An aspartate in a loop of the target, a low molecular weight phosphatase family protein from Halobacteria, marks the site addressed here by an 80-residue minibinder. All structures and effects on binding are computed rather than measured.

Target sequence: MLLIIDRLLGRSESASESEAQPIRMAFMCVQNAGRSQIATAFAECERERRDLTERIEILTGGTQPADHVHEVVVEAMAEEEFDLSGRTPKYVDLEELKTCDYLVTMGCSIAEFNPTSFGVESREWALPNPEGEDIETVRGIRQDIEGRVRSLFDEIEGTNRSESEGEHGVVPEQ

Starting binder: QRLKYLAEADRGAFKELFAFYAERGDRERFMRNLRRLVENGQLRNPQGRPFSAAEQEAFEAEAAYDFEEYGPERFEELFQ

Co-folded model of the target and the binder:
Amino acid sequence: MLLIIDRLLGRSESASESEAQPIRMAFMCVQNAGRSQIATAFAECERERRDLTERIEILTGGTQPADHVHEVVVEAMAEEEFDLSGRTPKYVDLEELKTCDYLVTMGCSIAEFNPTSFGVESREWALPNPEGEDIETVRGIRQDIEGRVRSLFDEIEGTNRSESEGEHGVVPEQ
Amino acid sequence: QRLKYLAEADRGAFKELFAFYAERGDRERFMRNLRRLVENGQLRNPQGRPFSAAEQEAFEAEAAYDFEEYGPERFEELFQ
């Protein structure tokens, strides 16, 4: 019944309605036990802080998942009040990745997938693997990832504001 | 039935995106990602150049119509 009403009103076909579907972002590394888990935790925090929970979906995975999040990563993230000890590294299948708006890779390559051919905005974050590193090194990686996640969310919010405000011809705000 | 606004070399990429989303029945994500392919220069006009605003609008309108008309079972007809 509601679907029929929506079609009669034309609501499902507006060119500007791309924001009706959540923005889907994926954070990927080789093992899904370090870099991508750190990124996911910060992204979940940014999503909540910015009141975007209904607007942003977050996926994470590895090309060769480990059994557990690396102990040094659990320790480093606990310093920032994140509990990653219960997180389980996993695959994300290719079909899911094709539906993403953003794909962030951190030292991994996804075979037989060209994100730009599917309109997926792909980014490579050149970050060292935290596995086997001392806590000081992992803290540096954590800080770098936090900054990159924040910047990604700033870009996403800036784009949405520009589209909704019609910045062209807008008088400056006070 | 041909995609007159699209470069021949780019039809493969468009076909792959179309088939993928037609199988899922997700018009909104199809159109969102199609628009990004145009913006990224992955889909170009018949001369192999970036779409103008008018060309892009016409292409998107035709793609939206074809998505509804052909669906997952008939999309090959577009590429005959």

In the starting model, this aspartate, Asp101, forms salt bridges with Arg29, Arg32 and Arg36 of binder helix 2. Binder helix 1 lays Glu16, Leu17 and Phe20 against target Phe118. Each trial mutates the incumbent, the best design so far, and is compared with it.

## Trial 1: Arg36Tyr

The predicted effect of Arg36Tyr on binding is a loss. Binder Arg36 pairs with target Asp101, hydrogen-bonds to its backbone and rests against Gly119. The variant cannot be placed reliably, so the tyrosine's contacts are unknown, but a neutral ring cannot replace the salt bridge.

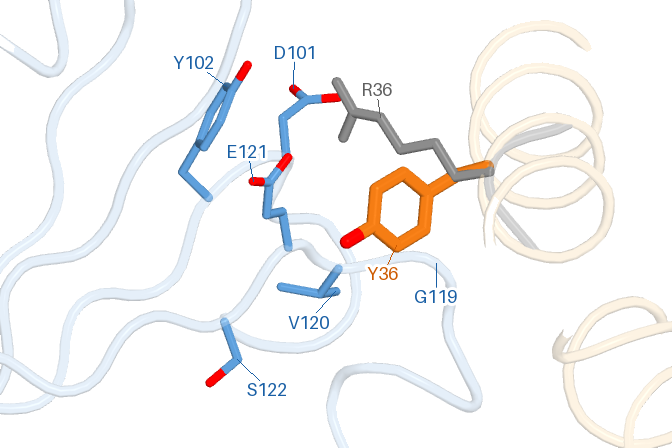
Arg36Tyr laid onto the earlier pose near target Asp101 and Gly119, with the old side chain gray, the new one orange and target residues blue. Only one of the repeated predictions is pictured each time, with dashes for its possible hydrogen bonds; the description keeps to bonds found in a majority of the models.

## Trial 2: Glu28Gln/Arg32Ile

The Glu28Gln/Arg32Ile variant is expected to bind less avidly than the incumbent. Binder Glu28 lies against target Ala20 and Gln21, while Arg32 bridges Asp101 and the backbone of Gln21 and Pro22. Isoleucine cannot make these polar links, although the mutations are not separated here and the new pose is uncertain.

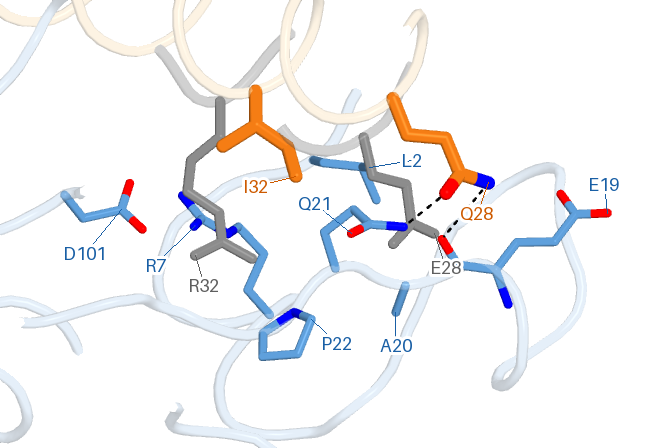
Glu28Gln/Arg32Ile with target Ala20, Gln21, Pro22 and Asp101.

## Trial 3: Asp26Tyr

In the model, Asp26Tyr seems to bind less strongly than the incumbent. Asp26, in the loop between binder helices 1 and 2, only grazes target Gln21, and the variant has no dependable pose. So marginal a contact does not explain the loss.

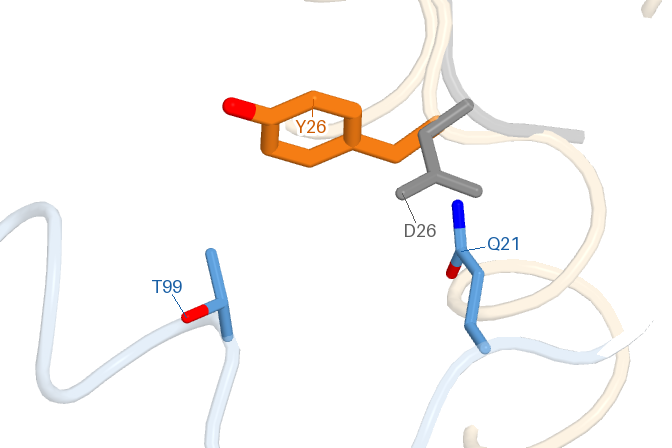
Asp26Tyr with target Gln21 and Thr99.

## Trial 4: Phe20His

The computed binding call for Phe20His is a loss. Binder Phe20 nestles among target Glu95, Lys98, Thr99 and Phe118. No trustworthy complex emerges with histidine, whose smaller, more polar ring probably suits the nonpolar parts of these side chains less well.

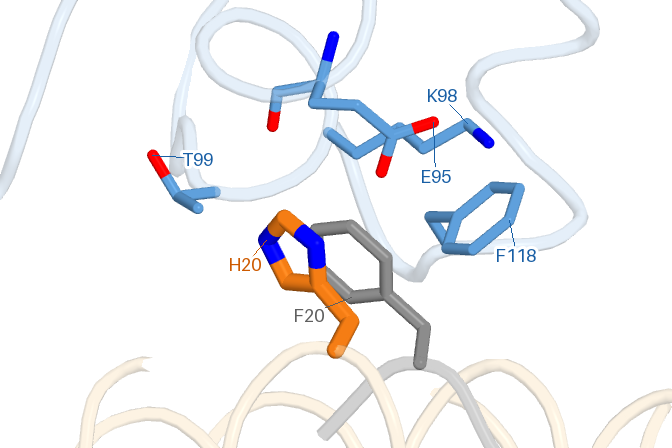
Phe20His with target Glu95, Lys98, Thr99 and Phe118.

## Trial 5: Phe20Glu/Arg36Lys

The Phe20Glu/Arg36Lys variant is predicted to bind less avidly than the incumbent. Its placement is unresolved, but glutamate would bring a negative charge near target Glu95 in place of an aromatic ring. Lysine keeps the charge facing target Asp101, with less reach and hydrogen-bonding capacity than arginine. Either mutation could be responsible.

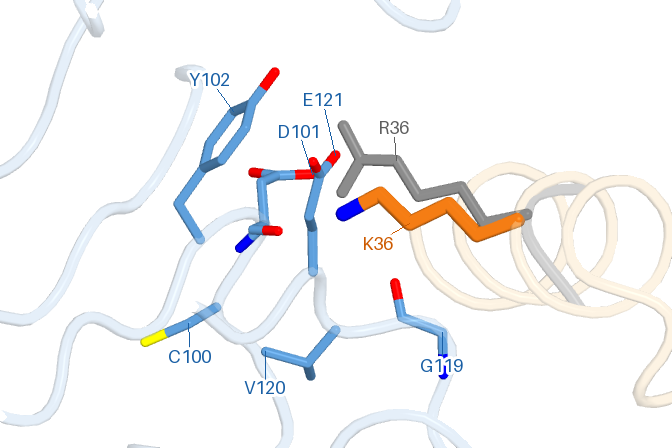
Arg36Lys laid onto the earlier pose near target Asp101 and Gly119.

## Trial 6: Arg36Asn

Modelling suggests that Arg36Asn binds less strongly than the incumbent. Asparagine is short and neutral, and the variant finds no convincing pose. Together with the tyrosine result, this suggests that binder position 36 needs both length and positive charge to engage target Asp101.

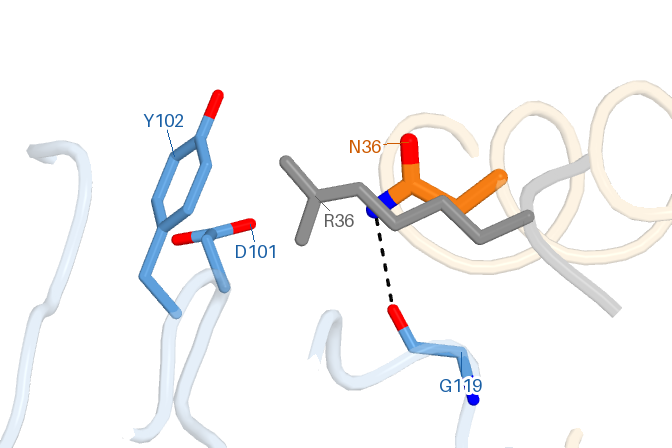
Arg36Asn with target Asp101, Tyr102 and Gly119.

## Trial 7: Arg24Thr/Arg29Ala

For Arg24Thr/Arg29Ala, the prediction is a loss of binding. Binder Arg24 forms a salt bridge with target Glu95. Binder Arg29 pairs with target Asp101 and hydrogen-bonds to the backbone of Pro22 and Thr99, despite lying near the target's own Arg24. The new contacts are unclear, but losing these attractions plausibly outweighs any relief from repulsion.

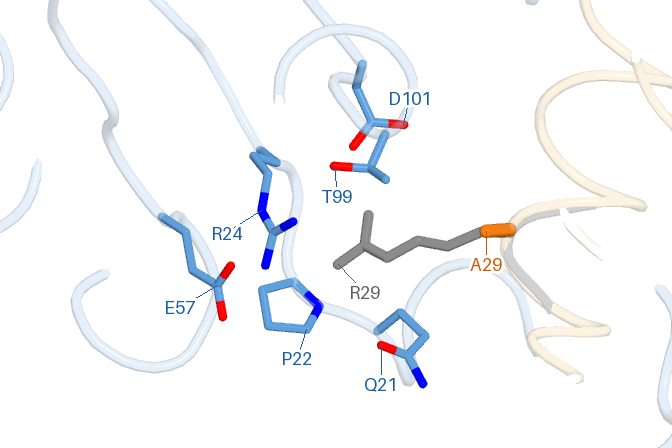
Arg29Ala laid onto the earlier pose near target Pro22, Arg24, Thr99 and Asp101.

## Trial 8: Glu28Lys

The Glu28Lys variant is expected to bind less avidly than the incumbent. The mutation reverses a helix 2 charge beside target Ala20 and Gln21 and leaves the pose in doubt. Both target residues are neutral, so the old contacts offer no clear explanation.

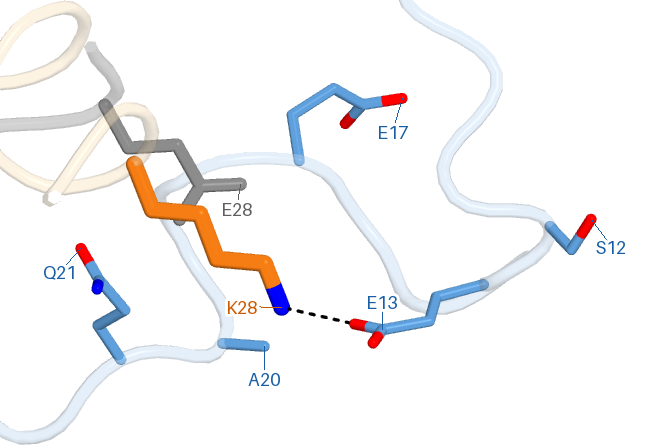
Glu28Lys with target Glu17, Ala20 and Gln21.

## Trial 9: Arg29Asn/Gln42Ser

As modelled, Arg29Asn/Gln42Ser appears to bind less strongly than the incumbent. Asparagine removes a charge facing target Asp101, and serine shortens a binder loop residue that leans on target Thr116. No reliable pose results. The loss of Arg29, shared with trial 7, is a plausible cause, though neither trial isolates it.

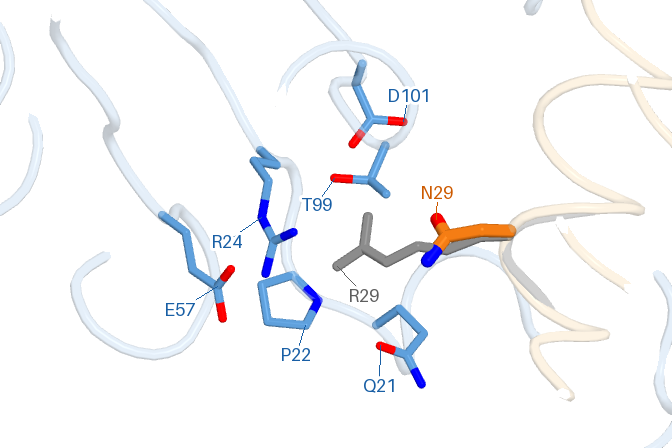
Arg29Asn laid onto the earlier pose near target Gln21, Pro22 and Asp101.

## Trial 10: Arg32Leu

The computed effect of Arg32Leu on binding is a loss. Leucine can neither pair with target Asp101 nor donate side-chain hydrogen bonds to the backbone of Gln21 and Pro22. Although the variant's placement is uncertain, this single mutation supports a role for the arginine's polar links.

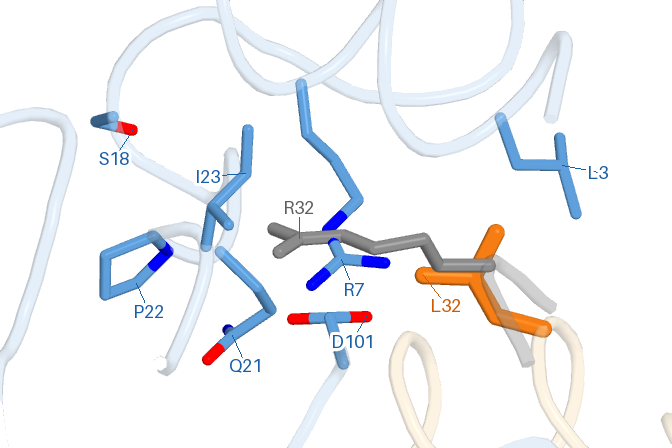
Arg32Leu with target Gln21, Pro22 and Asp101.

## Trial 11: Arg27Glu/Gln42Thr

The Arg27Glu/Gln42Thr variant is predicted to bind more avidly than the incumbent. Binder position 27, in helix 2, has no persistent target contact with either side chain. Where Gln42 rests on target Thr116, Thr42 only brushes Thr116 and Ser117, and binder Asn40 now settles against Thr116 and hydrogen-bonds to its backbone. The shorter threonine may make room for Asn40, but neither mutation can be credited alone. Both are carried forward.

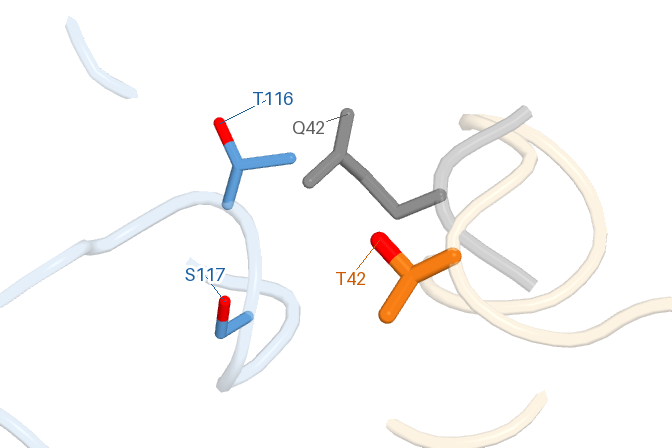
Gln42Thr with target Thr116 and Ser117.

## Trial 12: Asp26Ile/Asn33Val

The model indicates that Asp26Ile/Asn33Val binds far less strongly than the incumbent. Binder Asp26 skims target Gln21, and Asn33 sits against target Gly119; neither replacement can be located with confidence. Branched valine may fit poorly in helix 2 so near the target backbone, or isoleucine may disturb the binder loop.

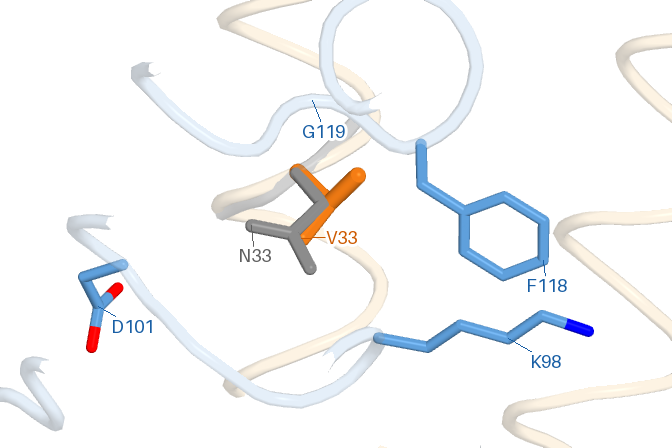
Asn33Val laid onto the earlier pose near target Asp101, Phe118 and Gly119.

## Trial 13: Asn40Leu

The predicted binding call for Asn40Leu is a large loss. Binder Asn40, in helix 2, hydrogen-bonds to the backbone of target Thr116. Leucine is similar in size but nonpolar, and gives no credible pose, which suggests that the amide matters more than bulk here.

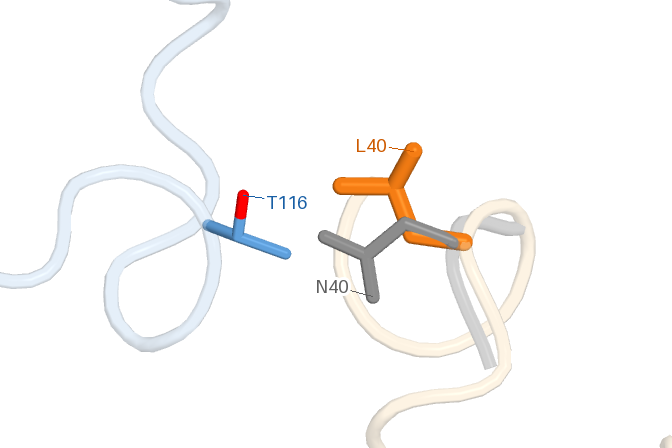
Asn40Leu laid onto the earlier pose near target Thr116.

## Trial 14: Asp26Glu/Glu69Ala

The Asp26Glu/Glu69Ala variant is expected to bind less avidly than the incumbent. Binder Glu26 gives up the aspartate's light touch on target Gln21, while position 69, in helix 3, makes no lasting contact in either form. Elsewhere, binder Arg29 loses its hydrogen bond to the target Thr99 backbone, and Asn33 its packing against target Gly119. The longer loop residue may unsettle helix 2, although Glu69Ala could also contribute.

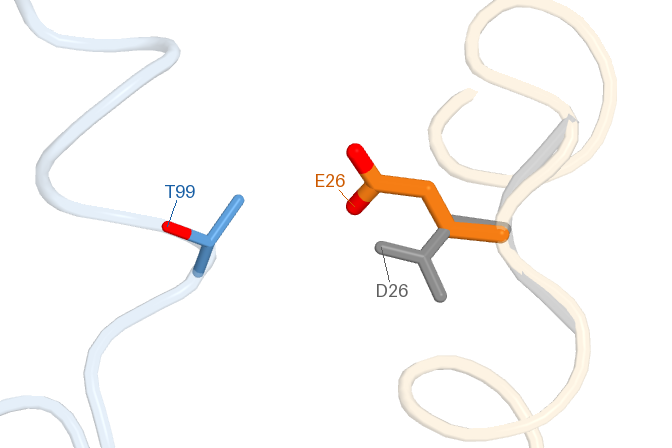
Asp26Glu near target Thr99, with the old binder laid onto the new pose.

## Trial 15: Asp66Leu

In the model, Asp66Leu seems to bind about as strongly as the incumbent. Neither side chain at this helix 3 position engages the target consistently, which fits the neutral result. The mutation is not retained.

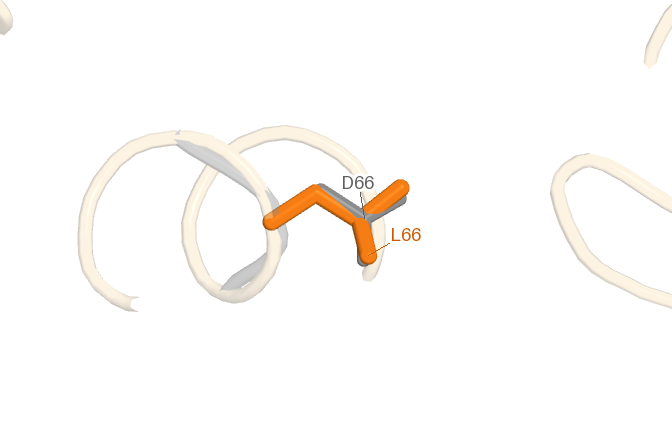
Asp66Leu, with the old binder laid onto the new pose and no target residue close enough to draw.

## Trial 16: Tyr21Trp/Glu27Arg

For Tyr21Trp/Glu27Arg, the prediction is a gain in binding. In binder helix 1, the Tyr21 hydrogen bond to the target Lys98 backbone gives way to packing of Trp21 against Thr99. Position 27 returns to arginine, still without a stable target contact. The pose shifts, separating binder Phe20 from target Glu95 and removing the hydrogen bonds from binder Arg29 and Arg36 to the backbone of target Thr99 and Asp101, respectively. The broad indole may compensate, or the added positive charge may suit this acidic target; the contacts do not decide. Both mutations are kept.

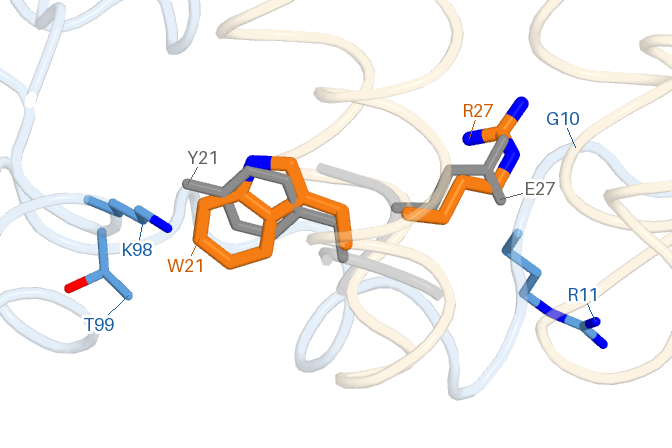
Tyr21Trp/Glu27Arg with target Gly10, Arg11, Lys98 and Thr99.

## Trial 17: Asn33Ala

The Asn33Ala variant is predicted to bind far more avidly than the incumbent. Binder Asn33 makes only glancing contact with target Asp101, Phe118 and Gly119, and Ala33 just reaches the latter two. The pose shifts again: binder Arg36 regains its hydrogen bond to the target Asp101 backbone, and Asn40 once more lies against target Thr116 and bonds to its backbone. Small, helix-favoring alanine probably lets helix 2 seat better, which bulkier valine might not allow. The mutation is kept.

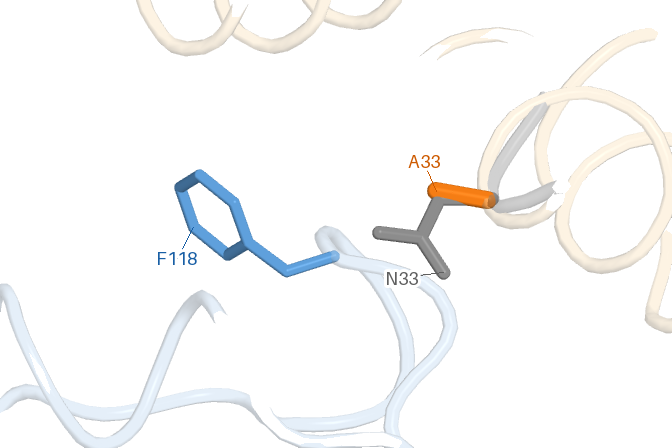
Asn33Ala near target Phe118, with the old binder laid onto the new pose.

## The resulting design

The best design overall carries Tyr21Trp/Asn33Ala/Gln42Thr. It is predicted to bind far better than the start, and its interface is modelled with confidence.

Final sequence: QRLKYLAEADRGAFKELFAFWAERGDRERFMRALRRLVENGTLRNPQGRPFSAAEQEAFEAEAAYDFEEYGPERFEELFQ

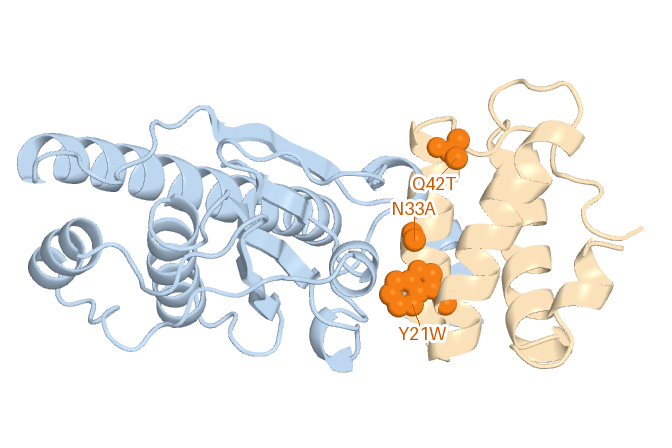
The whole final complex, with the target pale blue, the binder pale orange and the side chains of Tyr21Trp/Asn33Ala/Gln42Thr as orange spheres.

The predictions favor arginines at binder positions 29, 32 and 36, which surround target Asp101 and hydrogen-bond to nearby backbone. Along the same helix, they favor a small alanine at 33 and an asparagine at 40 to bond with the target Thr116 backbone. Binder Leu17, Phe20, Trp21 and Leu37 supply nonpolar cover for the patch around target Thr99 and Phe118. At the edges, binder Arg24 pairs with target Glu95, and Asp26 and Glu28 lie against target Gln21.

The predictions argue against shortening or neutralizing the arginines around Asp101, placing polar residues at binder position 20 or leucine at 40, reversing the charge at 28, and replacing Asp26. More tentatively, they also disfavor a branched side chain at 33.